Student: The target is a bacterial polymerase/histidinol phosphatase N-terminal domain-containing protein: MRAFKADLHIHSCLSPCGELDMSPRAIVEKGLEKGLDLISVCDHNSAENVGAVMRAGRQKGLAVLAGMEISSREEVHSLAFFDTEEQILRLQDIIYAHMNGTNRPEVFGDQVVANEFDEVEGFNDRLLIGAVQLGLDEIVEAVHSLGGISIASHVDRPSYSIMSQLGFFPEEVHLDAVEISRHTSVRKALAEIPGIEKFTIVSFSDAHFPEDIGSAHTTFFMEAPAVEELRLALGGREGRRVSQTALEG

The starting binder is a nanobody, numbered sequentially: QVQLVESGGGSAQPGGSLRLSCAVSGSISSIFAMGWFRQAPGKQRELVARIQVESGITNYADSVKGRFTISRDNGWNTVYLQSNSLKPEDSAVYYCNVVMLDGRIYDVTDYWGQGTQVTVSS

Modelled complex:
């Protein structure tokens, strides 16, 4: 068992809300600077920079999981994680098949595709922050059928969260964990969010600027930085666990 | 629907300051960006400053960088333009703008205030 200090919710320059300096190599370098052992880039509805971040991570010695933040038909954000670029690009194909709308860069910003050397390769013309025409339950099921992990994003936020959009955690949506923002403690979340006690709680940065990388993180005790190990850690099984600082009663 | 109420326009001397305010009411959760545009007589309306609500990213026209600052309150209902070191060239009607995104149907709508005059003495 090793401790993996993880920040699994980082937006790259592909996200229109992401800062242009959030390029693949720069993200990896900042993650190492902040002492992270594991990161994931979760751009809105797309994984076109995931491969570049994974390659930069291999070059620099930082473990990277493939990730995406998906906006459901209900406009609920959720995170998906996979071991390989191939897996997440299969999810992307499903997601892209259910998207509509074209970016307006003068309004929303450029959606920059970059390589592991931080060179611009192109731009994504889809409006990536739009809703995917699949329900949250359908997205979670698709993620699981592809072998991934599904986590509800920042459930404490007043917008784009399962709580803000639905008001409860549906039984048919089989989340592996829930994320709270860096602005909410586990104790506060347990006191204020009905039903959250049924889930493993994690916290990540939701970084849009380099300085925010690692501003919230979760430590996992597991054998390797892989999806199967993370799934065991989120479930507290076979000696794997989430090292959540217990709040003193 | 979103309603925009502007205030803070008026006259200033060169080198002076004005603070424009735009109170926004209605469905604030759909707001993607807030900003200020201006239009001088005989010219097209141009962006002055914009702030994206969730990310905090700002954009400024080159002509105002370093002199103007856009901000909003934590309640998300008021956007401000602090306009310092004013020049006669800044004289224009200033419009508050809100960009709404309904991501469910990919609908992008601009809402505009009525405009407030800023006049800088020559």
């Amino acid at each position: 068992m090793r401790a993996f200090k993880a920040d699994l919710h980082i937006h790259s320059c592909l996200s229109p809300c992401g800062e242009l300096d959030m390029s693949p190599r720069a993200i990896v370098e900042k993650g190492l600077e902040k002492g992270l052992d594991l990161i994931s880039v979760c751009d809105h509805n797309s994984a076109e920079n995931v491969g570049a971040v994974m390659r930069a991570g291999r070059q620099k010695g930082l473990a990277v999981l493939a990730g995406m933040e998906i906006s459901s038909r209900e406009e609920v954000h959720s995170l998906a994680f996979f071991d390989t670029e191939e897996q997440i690009l299969r999810l992307q194909d499903i997601i892209y098949a259910h998207m509509n709308g074209t970016n307006r860069p003068e309004v929303f910003g450029d959606q920059v595709v970059a390589n592991e050397f931080d060179e611009v390769e192109g731009f994504n013309d889809r409006l990536l922050i739009g809703a995917v025409q699949l329900g949250l339950d359908e997205i979670v099921e698709a993620v699981h059928s592809l072998g991934g992990i599904s986590i509800a994003s920042h459930v404490d936020r007043p917008s784009y969260s399962i709580m803000s959009q639905l008001g409860f955690f549906p039984e048919e949506v089989h989340l592996d964990a829930v994320e709270i923002s860096r602005h909410t403690s586990v104790r506060k979340a347990l006191a204020e969010i009905p039903g959250i006690e049924k889930f493993t709680i994690v916290s990540f940065s939701d970084a849009h600027f380099p300085e925010d990388i690692g501003s919230a993180h979760t430590t996992f005790f597991m054998e390797a930085p892989a999806v199967e190990e993370l799934r065991l850690a989120l479930g507290g099984r076979e000696g794997r666990r989430v090292s959540q600082t217990a709040l003193e009663g | 629907q979103v309603q925009l109420v502007e205030s803070g326009g008026g006259s200033a001397q060169p080198g002076g300051s004005l603070r424009l305010s735009c109170a926004v009411s209605g469905s604030i959760s759909s707001i993607f960006a807030m900003g200020w545009f201006r239009q001088a007589p005989g010219k097209q309306r141009e962006l002055v400053a914009r702030i994206q609500v969730e990310s905090g990213i700002t954009n400024y026209a080159d002509s105002v960088k370093g002199r103007f600052t856009i901000s909003r309150d934590n309640g998300w209902n008021t956007v401000y333009l602090q306009s310092n070191s004013l020049k006669p060239e800044d004289s224009a009607v200033y419009y508050c703008n809100v960009v709404m995104l309904d991501g469910r149907i990919y609908d992008v709508t601009d809402y505009w205030g009525q405009g407030t005059q800023v006049t800088v003495s020559s």

What is the site like?

Tutor: It is mostly loops. Hydrophobic target residues such as V107, F108, I129 and Y160 accompany polar ones such as E75 and H208. Every structure and outcome here is a model's prediction, with no binding measured.

Student: How does Y106G, in CDR3, change binding?

Tutor: It greatly boosts predicted binding. The starting nanobody has no reliable placement, while in the mutant G106 just grazes target R104 and L127. Glycine offers little contact, so removing the ring may relieve crowding or free the loop. We keep it.

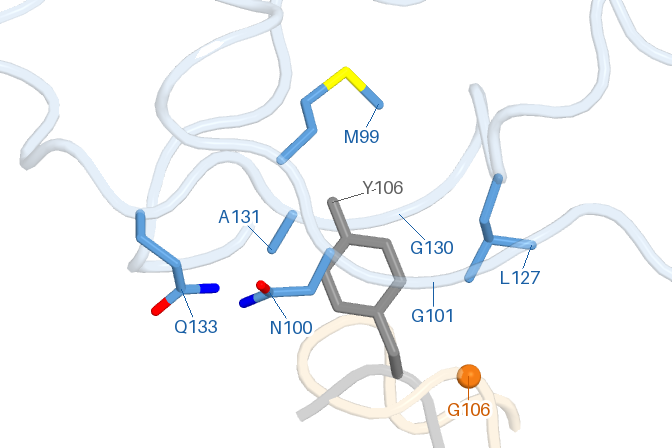
Y106G near target L127 and Q133, with old side chains gray, new ones orange and target residues blue. The close-ups each come from a single predicted structure, whose polar contacts are dashed; only those that persist from model to model count as bonds in the text.

Student: Could adding F32Y+L101G strengthen predicted binding?

Tutor: Yes, it is expected to, and both stay. In CDR1, Y32 still rests against target F108 and I129, adding contact with Y160 and a hydrogen bond to I129's backbone. In CDR3, G101 gives up leucine's contacts with F108 and I129, while binder R50 and Q52 now meet target V107 and F108. Neither mutation can take sole credit.

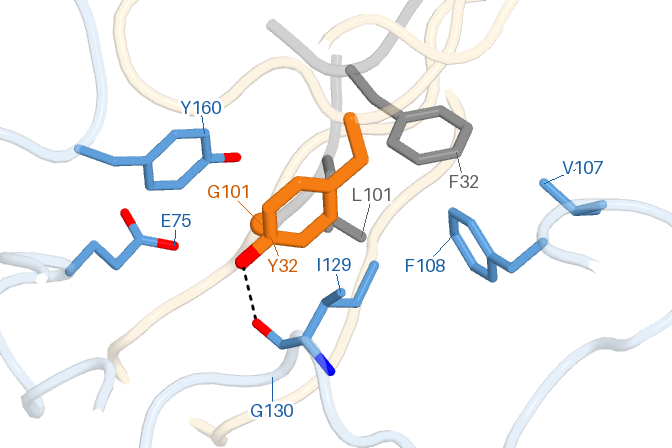
F32Y+L101G with target F108, I129 and Y160.

Student: Suppose Y32W+S55Q were introduced. What would happen?

Tutor: Binding would be expected to weaken. W32 loses the hydrogen bond to target I129, and binder I31 loses its bond to Y160. In CDR2, Q55 trades serine's bond to target C17 for bonds to D206 and H208. The larger residues may shift the fit, so we keep neither.

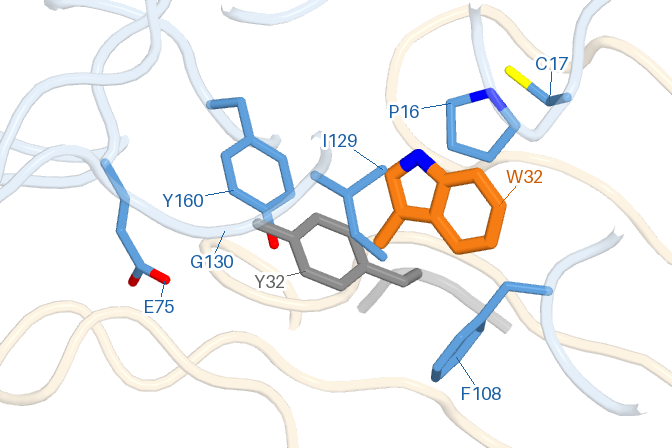
Y32W with target F108, I129 and Y160.

Student: Does I105T compromise binding relative to the best design so far?

Tutor: No, it's a predicted improvement, and it stays. Both versions of this CDR3 residue bond to target N100 through their backbone. The gains lie elsewhere: binder R50 hydrogen-bonds to target E106's backbone, and binder V108 meets target L127. Perhaps threonine lets the loop settle differently.

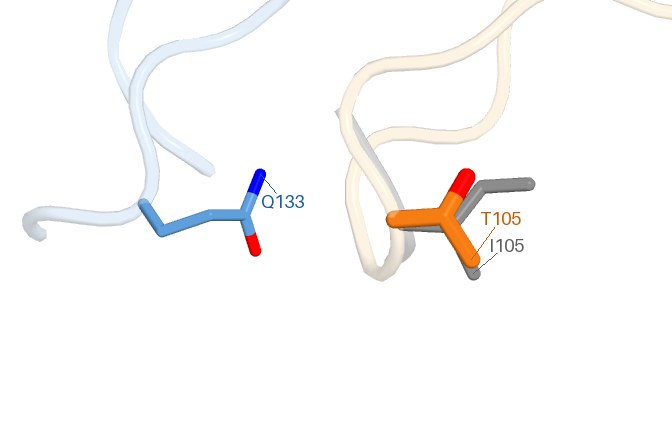
I105T near target Q133.

Student: What happens if I introduce R50I+V99I?

Tutor: Predicted binding stays put, so neither is adopted. In CDR2, I50 loses the bond to target E106 but still touches V107. In CDR3, I99 meets V107 more closely than valine does, which might compensate.

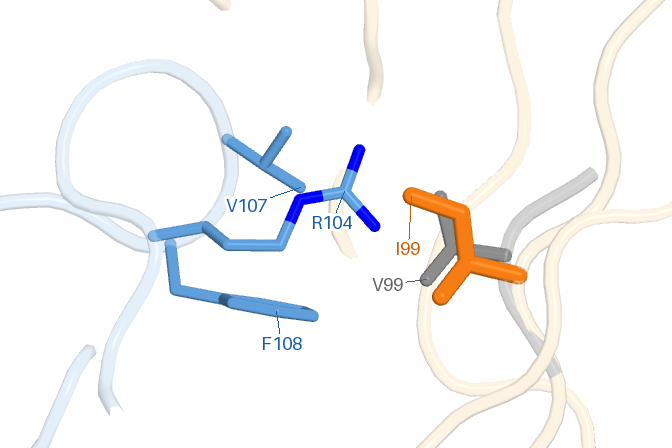
V99I with target R104, V107 and F108.

Student: How does S29F+Q52H change binding?

Tutor: It boosts modelled binding, and both are carried forward. In CDR2, H52 exchanges glutamine's contact with target F108 for contact with V107 and a hydrogen bond to its backbone. F29, in CDR1, only brushes target E75, but neighboring S30 gains a bond to E75 and contact with Y160. Either change could be responsible.

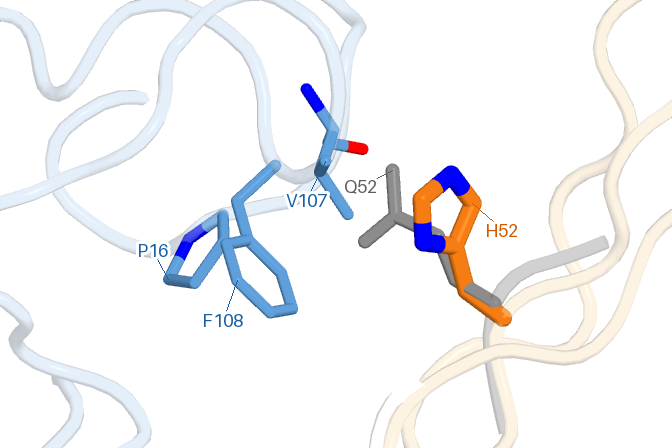
Q52H with target P16, V107 and F108.

Student: Could Y32N+R104K strengthen predicted binding?

Tutor: No, it is predicted to reduce binding. Y32 by now hydrogen-bonds to target E75 and lies against F108, I129 and Y160. N32 bonds to Y160 instead and has no ring to fill the space. Binder residue 104, in CDR3, only skims target Q133 either way, making the lost tyrosine the likelier cause.

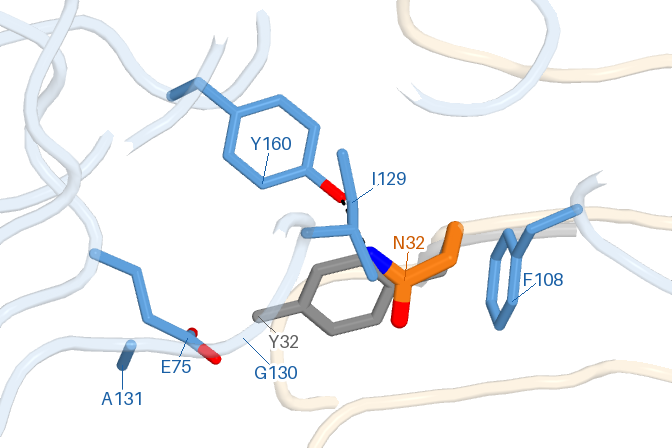
Y32N with target E75, F108, I129 and Y160.

Student: Suppose R50S were introduced instead?

Tutor: Modelled binding would weaken sharply. Serine bonds to target V107's backbone but loses arginine's bond to E106 and its snug contact with V107. Since isoleucine is tolerated alongside V99I, lost bulk may matter more than lost charge.

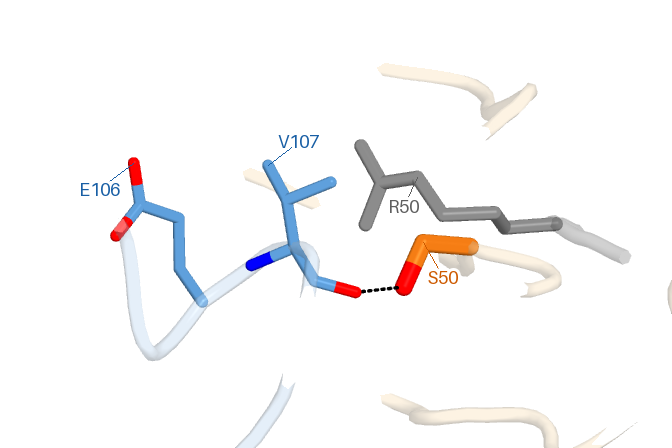
R50S with target E106 and V107.

Student: Does G101H compromise binding?

Tutor: Yes, the prediction is weaker. Glycine lightly touches target E75, and histidine only grazes L127 and A131. Meanwhile binder S30 loses its backbone bond to E75 and its contact with Y160, suggesting that a side chain here displaces CDR1.

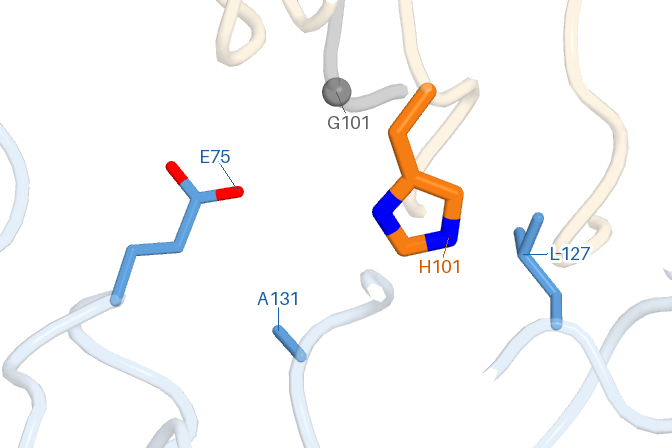
G101H with target E75, L127 and A131.

Student: What happens with I57V?

Tutor: Predicted binding stays put. Both CDR2 side chains nestle against target C17 and F209, so isoleucine's extra carbon seems dispensable. With no gain, I57 remains.

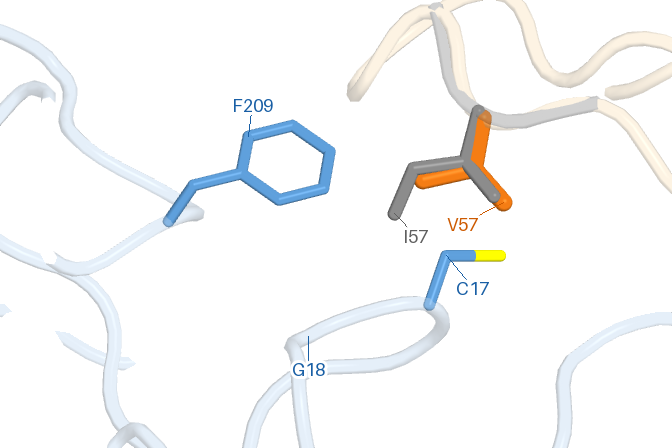
I57V with target C17 and F209.

Student: How does H52F+S55E change binding?

Tutor: It erodes computed binding. F52 cannot make histidine's hydrogen bond to target V107 and lies against P16 and C17 instead. E55 leaves target H208 and forms a salt bridge with R157, but sits beside negatively charged D206. The lost bond, repulsion or both could outweigh that bridge.

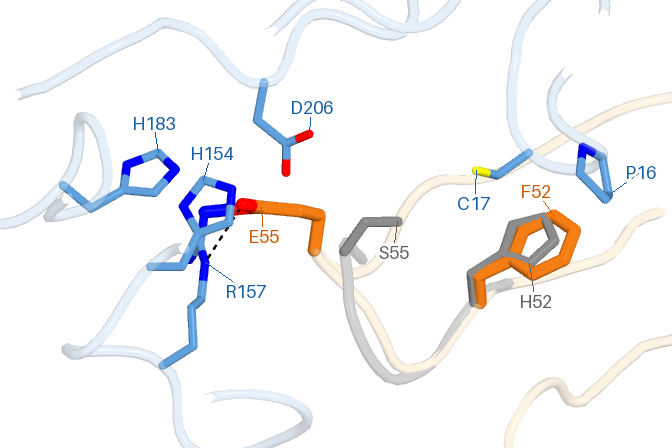
H52F+S55E with target P16, C17, R157 and D206, the old binder laid onto the new pose.

Student: Could S55N+R104Y strengthen predicted binding?

Tutor: No, it is expected to stay level. N55 retains contact with target H208 and adds a bond to C17's backbone, while Y104, like arginine, hardly reaches target Q133. The extra bond brings no evident gain, and neither mutation is kept.

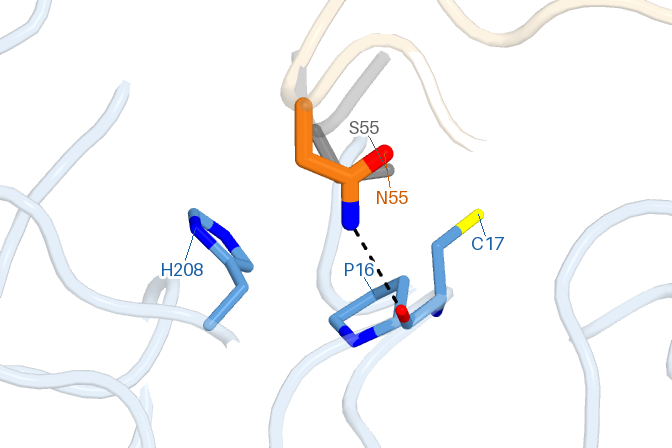
S55N with target P16, C17 and H208.

Student: Suppose R50K were introduced?

Tutor: Binding would be expected to weaken. Lysine preserves the charge, the bond to target E106 and the contact with V107, and even adds a bond to V107's backbone. These contacts don't explain the loss.

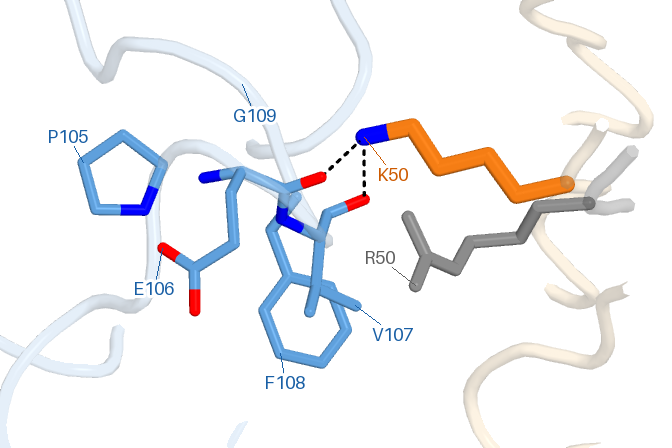
R50K with target E106 and V107.

Student: Does R104S compromise binding?

Tutor: No, it's predicted to match the best design so far, which stays unchanged. Serine and arginine both just skim target Q133, so this binder position appears peripheral.

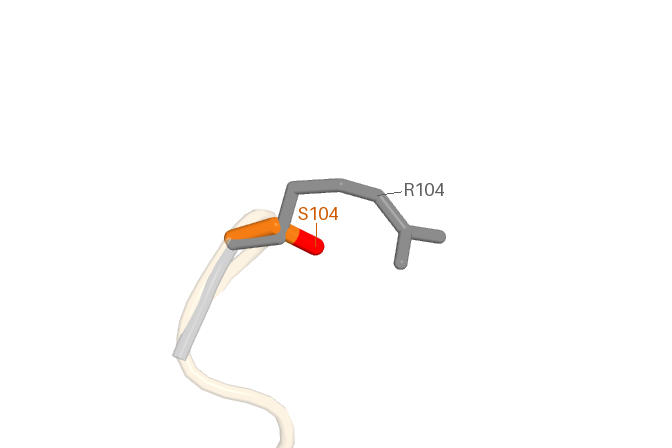
R104S, with no target residue close enough to be drawn.

Student: What happens if I introduce S55R?

Tutor: Predicted binding decreases. Arginine keeps serine's contact with target H208, reaches F209 and bonds to C17's backbone, but binder I57 loses contact with C17. The long side chain may crowd its neighbor.

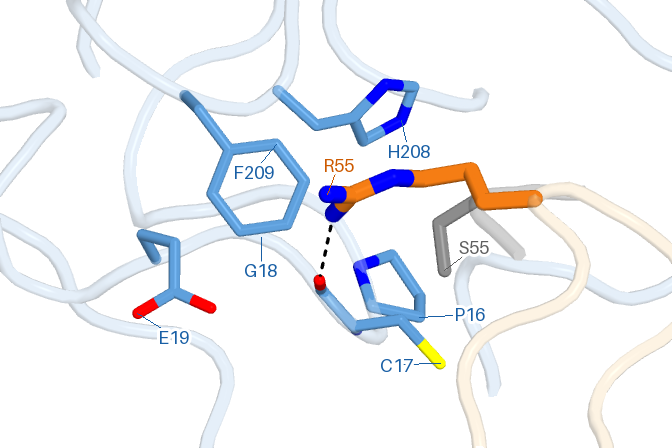
S55R with target C17, H208 and F209.

Student: Which design comes out best overall?

Tutor: The one carrying S29F+F32Y+Q52H+L101G+I105T+Y106G: QVQLVESGGGSAQPGGSLRLSCAVSGSIFSIYAMGWFRQAPGKQRELVARIHVESGITNYADSVKGRFTISRDNGWNTVYLQSNSLKPEDSAVYYCNVVMGDGRTGDVTDYWGQGTQVTVSS

Its predicted binding is far better than the starting nanobody's, and its interface is modelled with confidence.

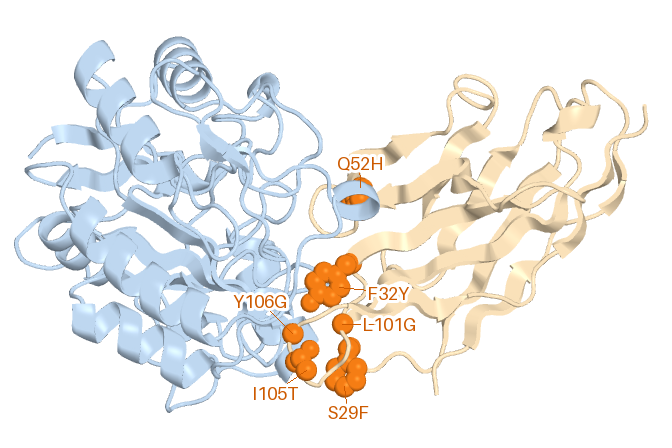
The final complex, with the target pale blue, the binder pale orange and changed side chains as orange spheres.

Student: So what does this target want from a binder?

Tutor: The predictions favor tyrosine at binder position 32, with its ring against target F108, I129 and Y160 and its hydroxyl available to E75. Nearby, S30 and I31 hydrogen-bond to target E75 and Y160 respectively.

In CDR2, they favor R50 and H52, which touch target V107 and bond to the backbone there and at E106. Position 55 suits a small polar residue beside target H208, and 57 a branched hydrophobic one against C17 and F209.

In CDR3, they favor glycine at 101 and 106 and threonine at 105, while 104 is permissive. Binder V108 meets target L127, and binder D110 forms a salt bridge with target R104.

They disfavor tyrosine at 106, histidine at 101, serine or lysine at 50, and arginine at 55. Tryptophan or asparagine at 32, phenylalanine at 52, and glutamine or glutamate at 55 also look unfavorable, though those appear only in paired mutations.